# Mutations in a minibinder against a Candidatus Methanoliparales phosphoesterase

The target is a phosphoesterase from Candidatus Methanoliparales, possibly a single domain of it.

Target sequence: MLIGVISDTHADTIRDVDHRIIDALKDVDLVVHAGDITSIDVLNELKLVKDVVAVKGNMDSLDIKKILPDTEKIEIDGKKIRVIHGWGAPFGLEYKLLKRFDDVDVIIYGHTHIPMNKIINNTLLFNPGTARKSYGLLNIDNGEIRGDIIKL

Starting binder sequence: MKEQVKKMIEIAKEVRDANPDSDPLDMQDDLNRRMYDRLGNDEYLTEEIDEWFDKLSDGYELDPELIDEFIEFLERQL

Folding the sequences together gives this model.
Amino acid sequence: MLIGVISDTHADTIRDVDHRIIDALKDVDLVVHAGDITSIDVLNELKLVKDVVAVKGNMDSLDIKKILPDTEKIEIDGKKIRVIHGWGAPFGLEYKLLKRFDDVDVIIYGHTHIPMNKIINNTLLFNPGTARKSYGLLNIDNGEIRGDIIKL
Amino acid sequence: MKEQVKKMIEIAKEVRDANPDSDPLDMQDDLNRRMYDRLGNDEYLTEEIDEWFDKLSDGYELDPELIDEFIEFLERQL
């Protein structure tokens, strides 16, 4: 199963999103948006293309914040995935997330605009970075997880 | 703690001074990257400092005046 992972698009319309990201998302099975979208129009346009799991971020519009949760939980091929935008300082966030989400295989997050693709304490910390500069691909197949960060 | 706060002040001043007319999102990225690189994986942030970083990332317009307010806050922690 191939997951397209984006975050921190900070977009008013889908046209503000780099076309290379949009083209890549056409080929995935699921889209995860880790927050800071920031308009409901962008979210709705993404949902027309693919199934979307999304969480709210701190800069999201009020109408986004009304309909999206703070966190999401996904289970694929026995792998437990948590999705959260993140908060606070950009440093130390990985360890705060690991304390909050115990016994999971992947934590997908955003907020820092810093791409992350690293295993810490048997959990993959996966941040696609800002959609202005990168996106992520997460492959889960036969109980194995592979993350890739694609720079634009 | 005081050593980390001094590093944050230094970094905030660098970001403010480097790009006074920069796009606010680029300024946020520069701030975050410098903070991440130089403060690393430290877990000992106060809740109040964390809340300031949320304030810096709220809205579309990080500017030098908001950075000056953050610096003033950090100086009071010393």

All structures and binding effects described here are computational predictions that would need to be confirmed by experiment.

## Binder helix 2 and the surroundings of target Phe91

With the binder mutations Gly40Lys/Leu45Ala, the modelled interface improves over the starting design. Both lie in the loop after helix 2. Lys40 gives up glycine's backbone hydrogen bond to target Gly92 and only grazes Phe91, while Ala45 keeps leucine's contact with that ring. Binder Gln4 now reaches target Phe91, and binder Tyr36 meets target Pro90 and Met116, suggesting that the binder settles differently. Both mutations are carried forward.

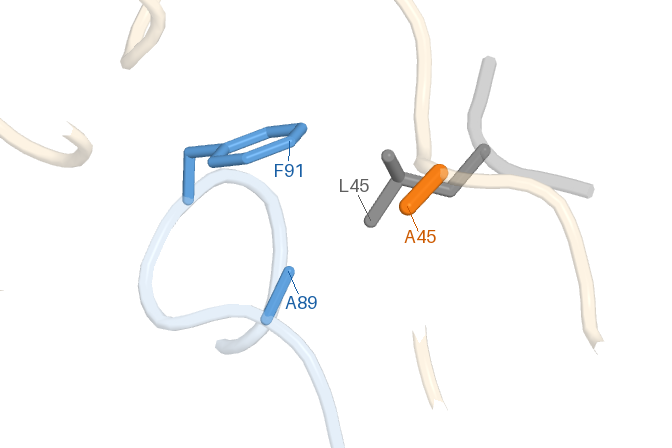
Leu45Ala beside target Ala89 and Phe91, with the old side chain in gray, the new one in orange and target residues in blue. Dashes in these pictures mark polar contacts in a single prediction; the text follows the consensus of the predictions, so the two can differ.

Asn32Asp/Leu39Gln, in helix 2, makes the modelled interface deteriorate relative to the best design so far. Asp32 still rests against target Pro90 but loses the hydrogen bond to the Thr112 backbone, plausibly because a carboxylate lacks the amide's donor. Gln39 stays against target Phe91, offering a polar group where leucine offered hydrocarbon. Neither is kept.

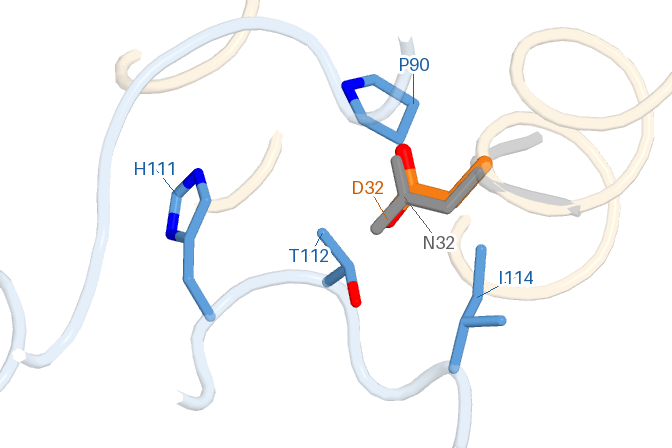
Asn32Asp with target Pro90, His111, Thr112 and Ile114.

Leu39Gly/Asp58Glu also causes the modelled interface to deteriorate and is dropped. Without a side chain, position 39 loses target Phe91. In the loop after helix 3, the longer Glu58 exchanges aspartate's hydrogen bond to target Asn58 for a faint contact with Met59.

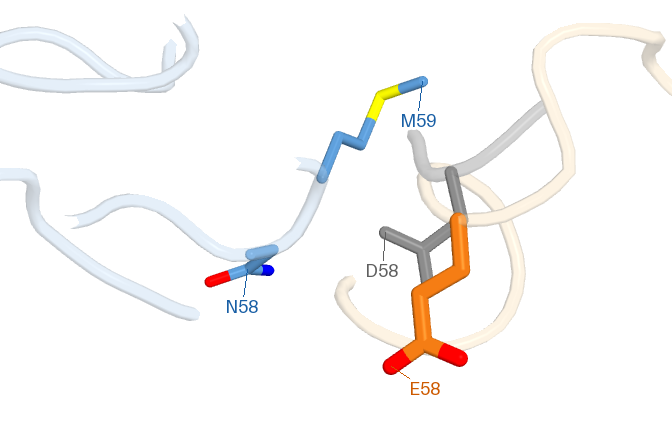
Binder Asp58Glu near target Asn58 and Met59.

For Met8Ile/Arg33Gln/Glu61Thr/Asp63Ser, the modelled interface improves. Ile8 in helix 1 and Gln33 in helix 2 retain their predecessors' contacts with target Phe91 and Ile114, respectively, and loop positions 61 and 63 have no stable contact before or after. Binder Asp42 gains target Tyr95, and binder Tyr44 trades target Gly92 for Lys99. Binder Tyr36 loses target Pro90 and its hydrogen bond to Glu94. These shifts do not clearly explain the gain, and all four mutations are carried forward.

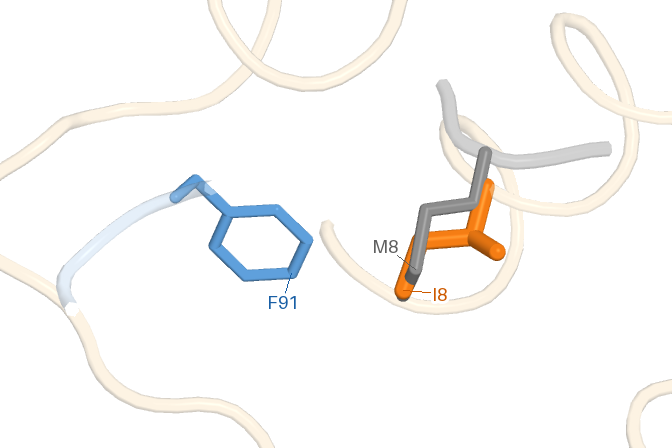
Met8Ile next to target Phe91.

## Binder helix 3, its flanking loops and the target's Gly88 loop

The modelled interface of Met35Ile/Asp54Met/Ser57Asn/Asp58Val deteriorates sharply, and the variant is discarded. Met54 in helix 3 lies against target Asn58, Trp87 and Gly88 but loses aspartate's hydrogen bond to the Gly88 backbone. Binder positions 57 and 58 lose their light contacts. Ile35 adds target Phe91 to its Pro90 contact, while binder Ile8 and Phe53 leave that ring. Nonpolar contact may be a poor substitute for the hydrogen bond at position 54.

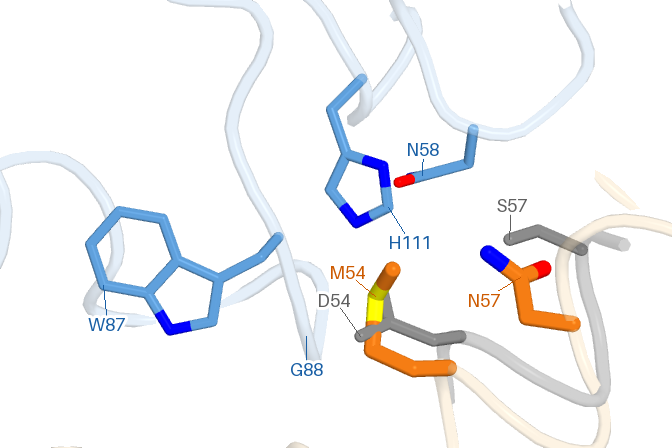
Asp54Met/Ser57Asn with target Asn58, Trp87, Gly88 and His111.

Ile8Asp/Tyr44Phe brings a large deterioration of the modelled interface and is not kept. Asp8 loses target Phe91, as does binder Gln4, consistent with a charge being unwelcome near this nonpolar ring. In the loop, Phe44 keeps target Tyr95 and gains Gly92, but loses Lys96 and Lys99, including tyrosine's hydrogen bond to the latter.

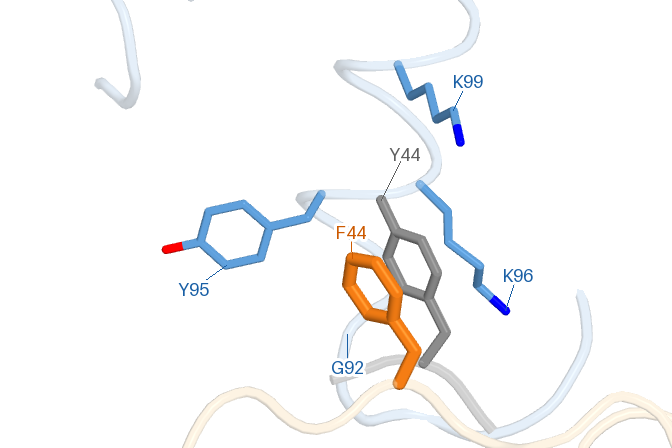
Tyr44Phe among target Gly92, Tyr95, Lys96 and Lys99.

With Leu39Ser/Phe53His, the modelled interface again deteriorates markedly. Ser39 still touches target Phe91, though with little nonpolar surface to offer. His53 in helix 3 remains against target Gly88, Ala89 and Pro90 and adds a hydrogen bond to the Gly88 backbone, but it no longer reaches Phe91. The new bond probably cannot repay the reduced hydrophobic cover, and both mutations are dropped.

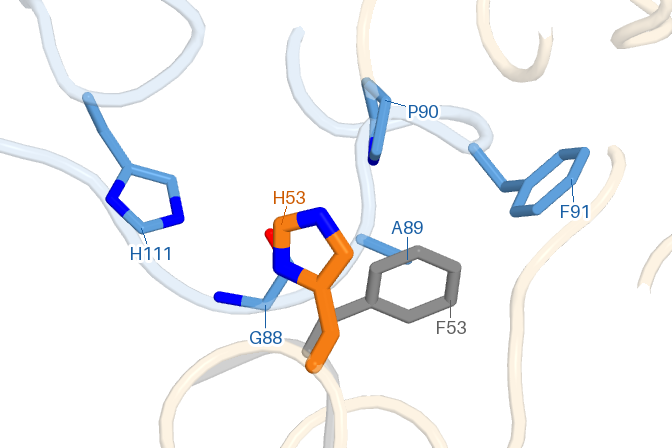
Phe53His against target Gly88, Ala89, Pro90 and Phe91.

Asp29Glu/Leu39Lys makes the modelled interface deteriorate severely and is set aside. Like aspartate, Glu29 in helix 2 forms a hydrogen bond to target His113 and salt bridges with Arg132 and Lys133. Lys39 stays on target Phe91, which gains binder Met35 and loses binder Ile8. The contacts explain little, although a charge beside the ring or a more flexible acid could carry a cost.

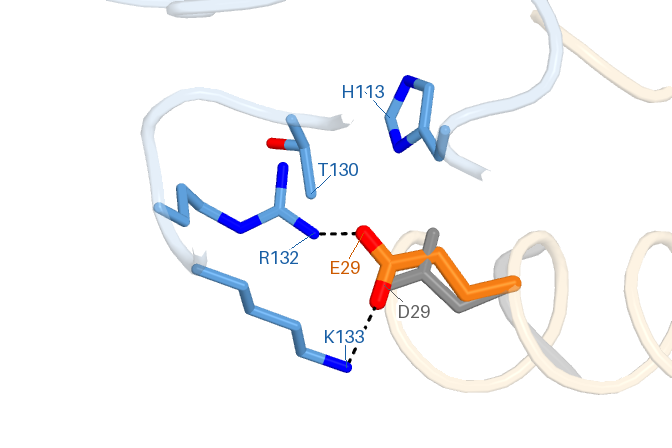
Asp29Glu with target His113, Arg132 and Lys133.

Leu25Phe/Glu43Val/Asp50Asn/Tyr60Ile leaves the modelled interface essentially unchanged. Phe25 preserves leucine's contacts with target His10 and Arg132, and position 43 remains marginal. Asn50 in helix 3 loses the salt bridge to target Lys96 but keeps the Gly88 contact and the hydrogen bond to the Ala89 backbone. Ile60 holds target Met59 while releasing His10. Elsewhere, binder Asp26 loses its salt bridge to target Arg132, and binder Tyr36 regains its bond to target Glu94. The changes may be harmless or may offset one another, and the best design so far stands.

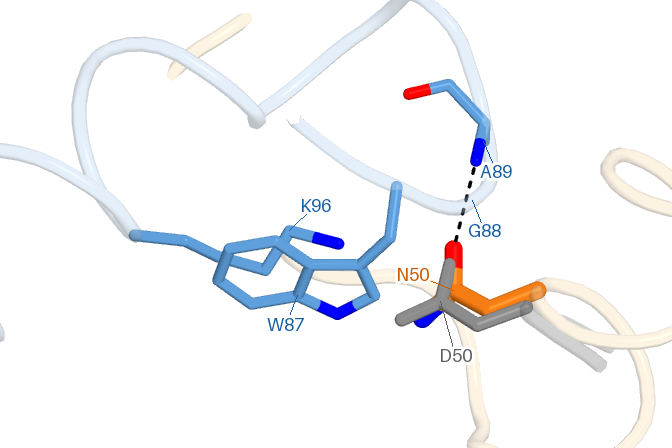
Asp50Asn with target Trp87, Gly88, Ala89 and Lys96.

Under Asp50Ala/Ser57Thr, the modelled interface deteriorates greatly, so neither mutation is kept. Ala50 loses target Gly88, Ala89 and Lys96, while Thr57, like serine, only skims the target. Comparison with Asn50 suggests that the backbone hydrogen bond matters more than the charge, though neither variant isolates position 50.

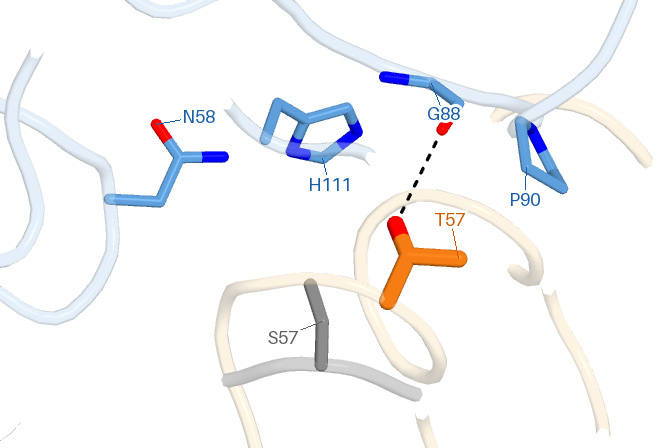
Ser57Thr near target Asn58, Gly88, Pro90 and His111.

Asp42Ser/Asp58Asn improves the modelled interface. Ser42 gives up aspartate's contact with target Tyr95, and binder Asn58 brushes target Asn58 and Met59 as lightly as before. Binder Ile8 and Tyr44 lose target Phe91 and Lys99, respectively. The contacts do not account for the gain, but removing negative charge from these loops might lower the cost of shedding water. Both mutations join the best design so far.

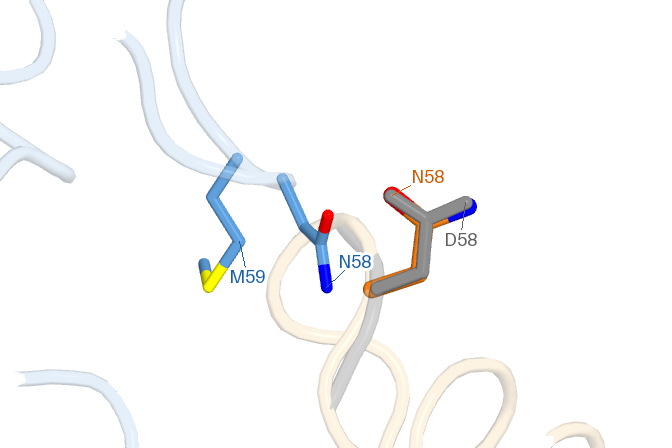
Binder Asp58Asn beside target Asn58 and Met59.

## The target surface from His10 to Tyr95

With Leu25Asn/Phe53Ala, the modelled interface deteriorates steeply, and the pair is rejected. Asn25 in helix 2 loses target His10 and scarcely reaches Arg132. Ala53 retains target Gly88 and Ala89 but falls short of Pro90 and Phe91. Lost hydrophobic surface at either site could be responsible.

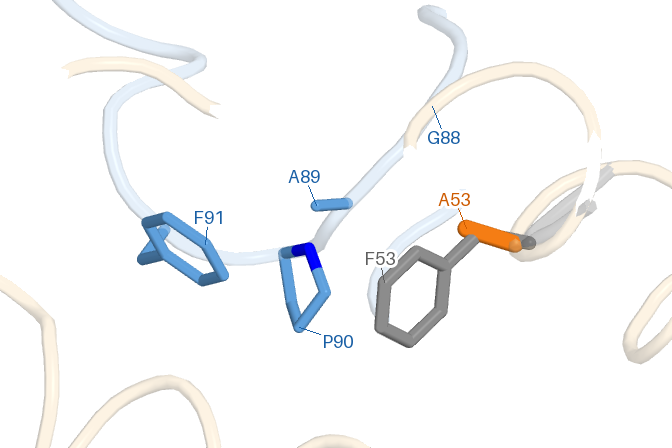
Phe53Ala facing target Gly88, Ala89, Pro90 and Phe91.

Pro20Glu/Leu39Gly/Tyr44Phe/Tyr60Asp produces a major deterioration of the modelled interface. Loop position 20 has no stable contact in either form. Gly39 retains only a trace of the contact with target Phe91, and Asp60 loses target His10 and most of its hold on Met59. Phe44 adds target Gly92 and Lys99 to Tyr95 and Lys96, but the losses at positions 39 and 60 may outweigh this. None is retained.

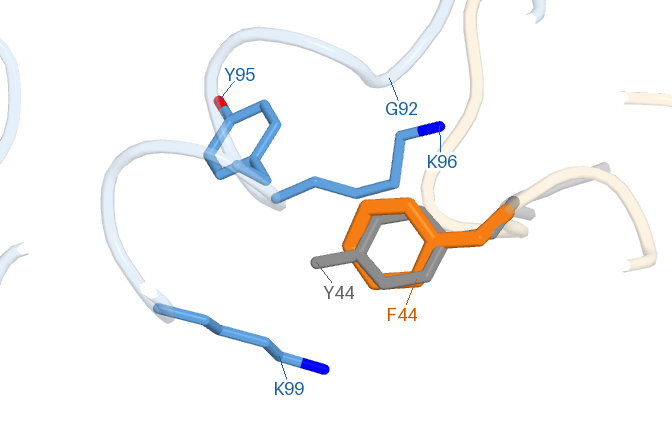
Tyr44Phe with target Gly92, Tyr95, Lys96 and Lys99.

For Asp26Tyr/Asp54Tyr, the modelled interface deteriorates strongly, and both aspartates stay. Tyr26 in helix 2 forfeits the salt bridge to target Arg132 and finds no stable replacement. Tyr54 leans on target Asn58 without aspartate's hydrogen bonds to that residue and the Gly88 backbone. As with Met54, bulk seems unable to replace a short hydrogen-bond acceptor.

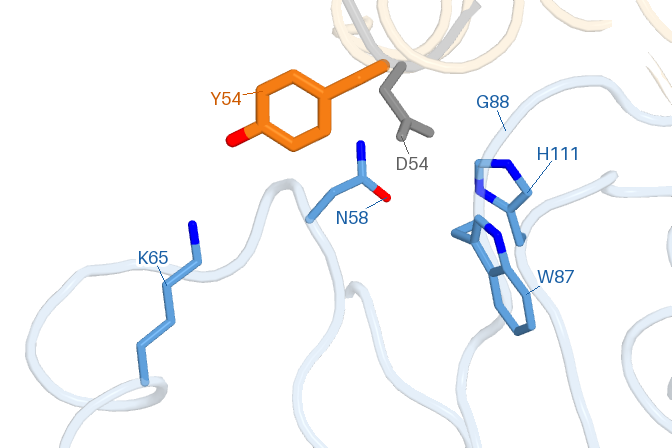
Asp54Tyr near target Asn58, Trp87 and Gly88.

Tyr44Asn/Ala45Gly causes the modelled interface to deteriorate substantially and is discarded. Asn44 loses target Tyr95 and Lys96, and Gly45 loses target Phe91. Farther away, binder Tyr60 leaves target His10 and Met59. The smaller residues offer less surface, and glycine may also loosen the loop.

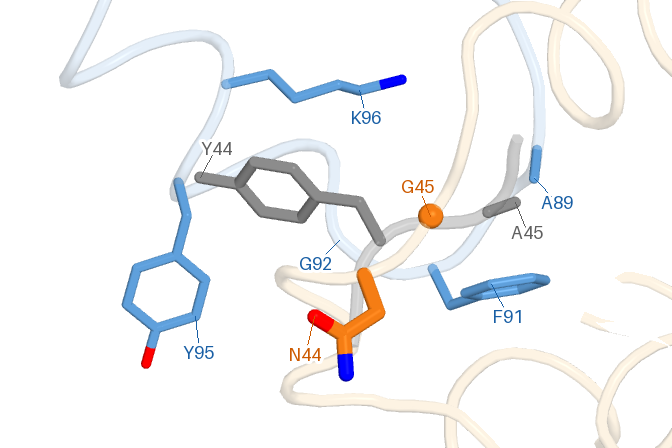
Tyr44Asn/Ala45Gly with target Phe91, Tyr95 and Lys96.

With Gln33Arg/Lys40Gly/Tyr44Phe/Ala45Ser, the modelled interface deteriorates by a wide margin. Positions 33 and 40 return to their starting residues and touch the target only lightly either way. Phe44 keeps target Tyr95 but loses Lys96, which now forms a hydrogen bond with binder Ser45. The serine stays on target Phe91, but binder Phe53 leaves that ring and binder Tyr60 loses target His10 and Met59, suggesting a wider shift. The variant is dropped.

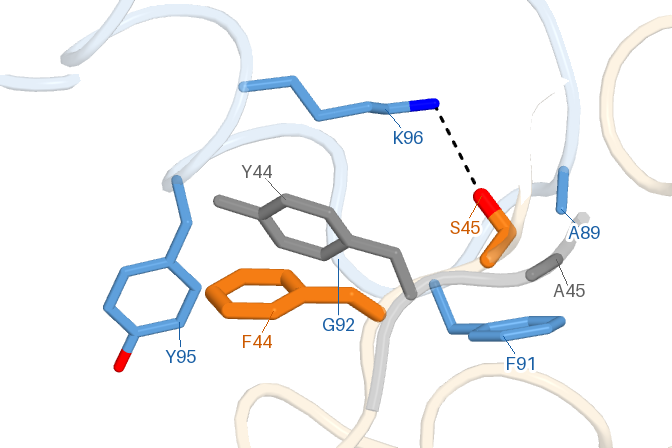
Tyr44Phe/Ala45Ser with target Phe91, Tyr95 and Lys96.

## The target's His113, Arg132 and Lys133 patch

Leu25Arg/Asp26Gly/Asp29Ser/Asn32Gln makes the modelled interface deteriorate drastically and is rejected. The binder can no longer be placed reliably, so its new contacts are unknown. The original helix 2 residues touch target His10 and Pro90, form hydrogen bonds with Thr112 and His113, and make salt bridges with Arg132 and Lys133. Removing both acids and adding arginine probably spoils the charge match with this basic patch.

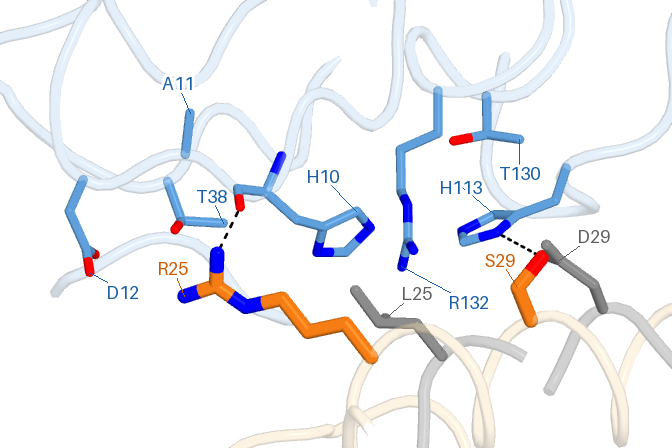
Leu25Arg/Asp29Ser with target His10, His113 and Arg132.

For Asp29Glu/Lys40Leu/Ala45Ile/Phe53Tyr, the modelled interface deteriorates heavily. Glu29 still touches target His113 and pairs with Lys133, but loses the His113 hydrogen bond and the Arg132 salt bridge. Leu40, Ile45 and Tyr53 all lose target Phe91, although the tyrosine still covers Gly88 through Pro90. A branched residue at position 45 or an added hydroxyl at position 53 may fit poorly around the ring. None is kept.

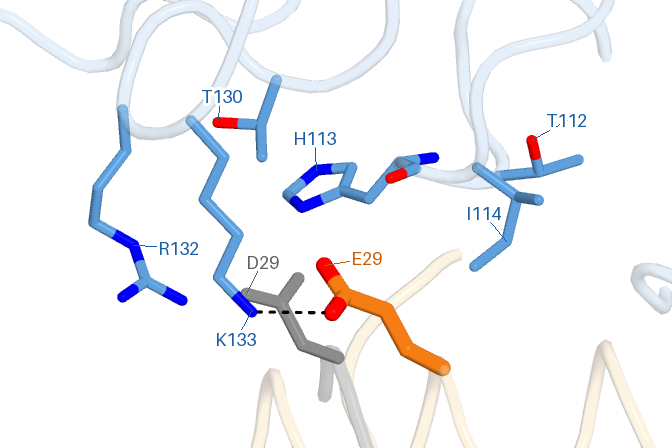
Asp29Glu beside target His113, Arg132 and Lys133.

## The interface as a whole

The best design overall carries Met8Ile/Arg33Gln/Gly40Lys/Asp42Ser/Leu45Ala/Asp58Asn/Glu61Thr/Asp63Ser. Its modelled interface improves greatly over the start and is predicted with confidence.

Final binder sequence: MKEQVKKIIEIAKEVRDANPDSDPLDMQDDLNQRMYDRLKNSEYATEEIDEWFDKLSNGYTLSPELIDEFIEFLERQL

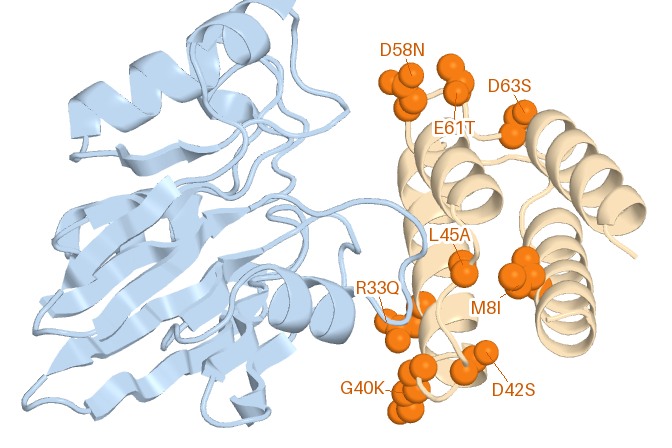
The final complex, with the target in pale blue, the binder in pale orange and side chains that differ from the start as orange spheres.

Because every variant combines mutations, preferences at single positions are inferences. Around target Pro90 and Phe91, the predictions favor a largely hydrophobic cradle of binder Met35, Leu39, Ala45 and Phe53, edged by Gln4. They also favor binder Tyr44 against target Tyr95 and Lys96, and sizeable side chains toward target His10 and Met59: leucine or phenylalanine at binder position 25, and tyrosine or isoleucine at 60. Binder Tyr36, never mutated, engages target Glu94, Ile114 and Met116.

For polar contacts, the predictions favor short side chains. Binder Asp26 and Asp29 face the basic patch at target Arg132 and Lys133, while binder Asn32, Asp50 (or asparagine) and Asp54 form hydrogen bonds to the target backbone at Thr112, Ala89 and Gly88, respectively. Neutral polar residues suit the peripheral binder positions 42 and 58.

The predictions argue against glycine or polar residues at binder position 39, replacing Tyr44 or Phe53, and exchanging Ala45 for a smaller, more polar or bulkier residue. They also disfavor lengthening Asp29 and trading the hydrogen bonds to the target backbone for nonpolar contact.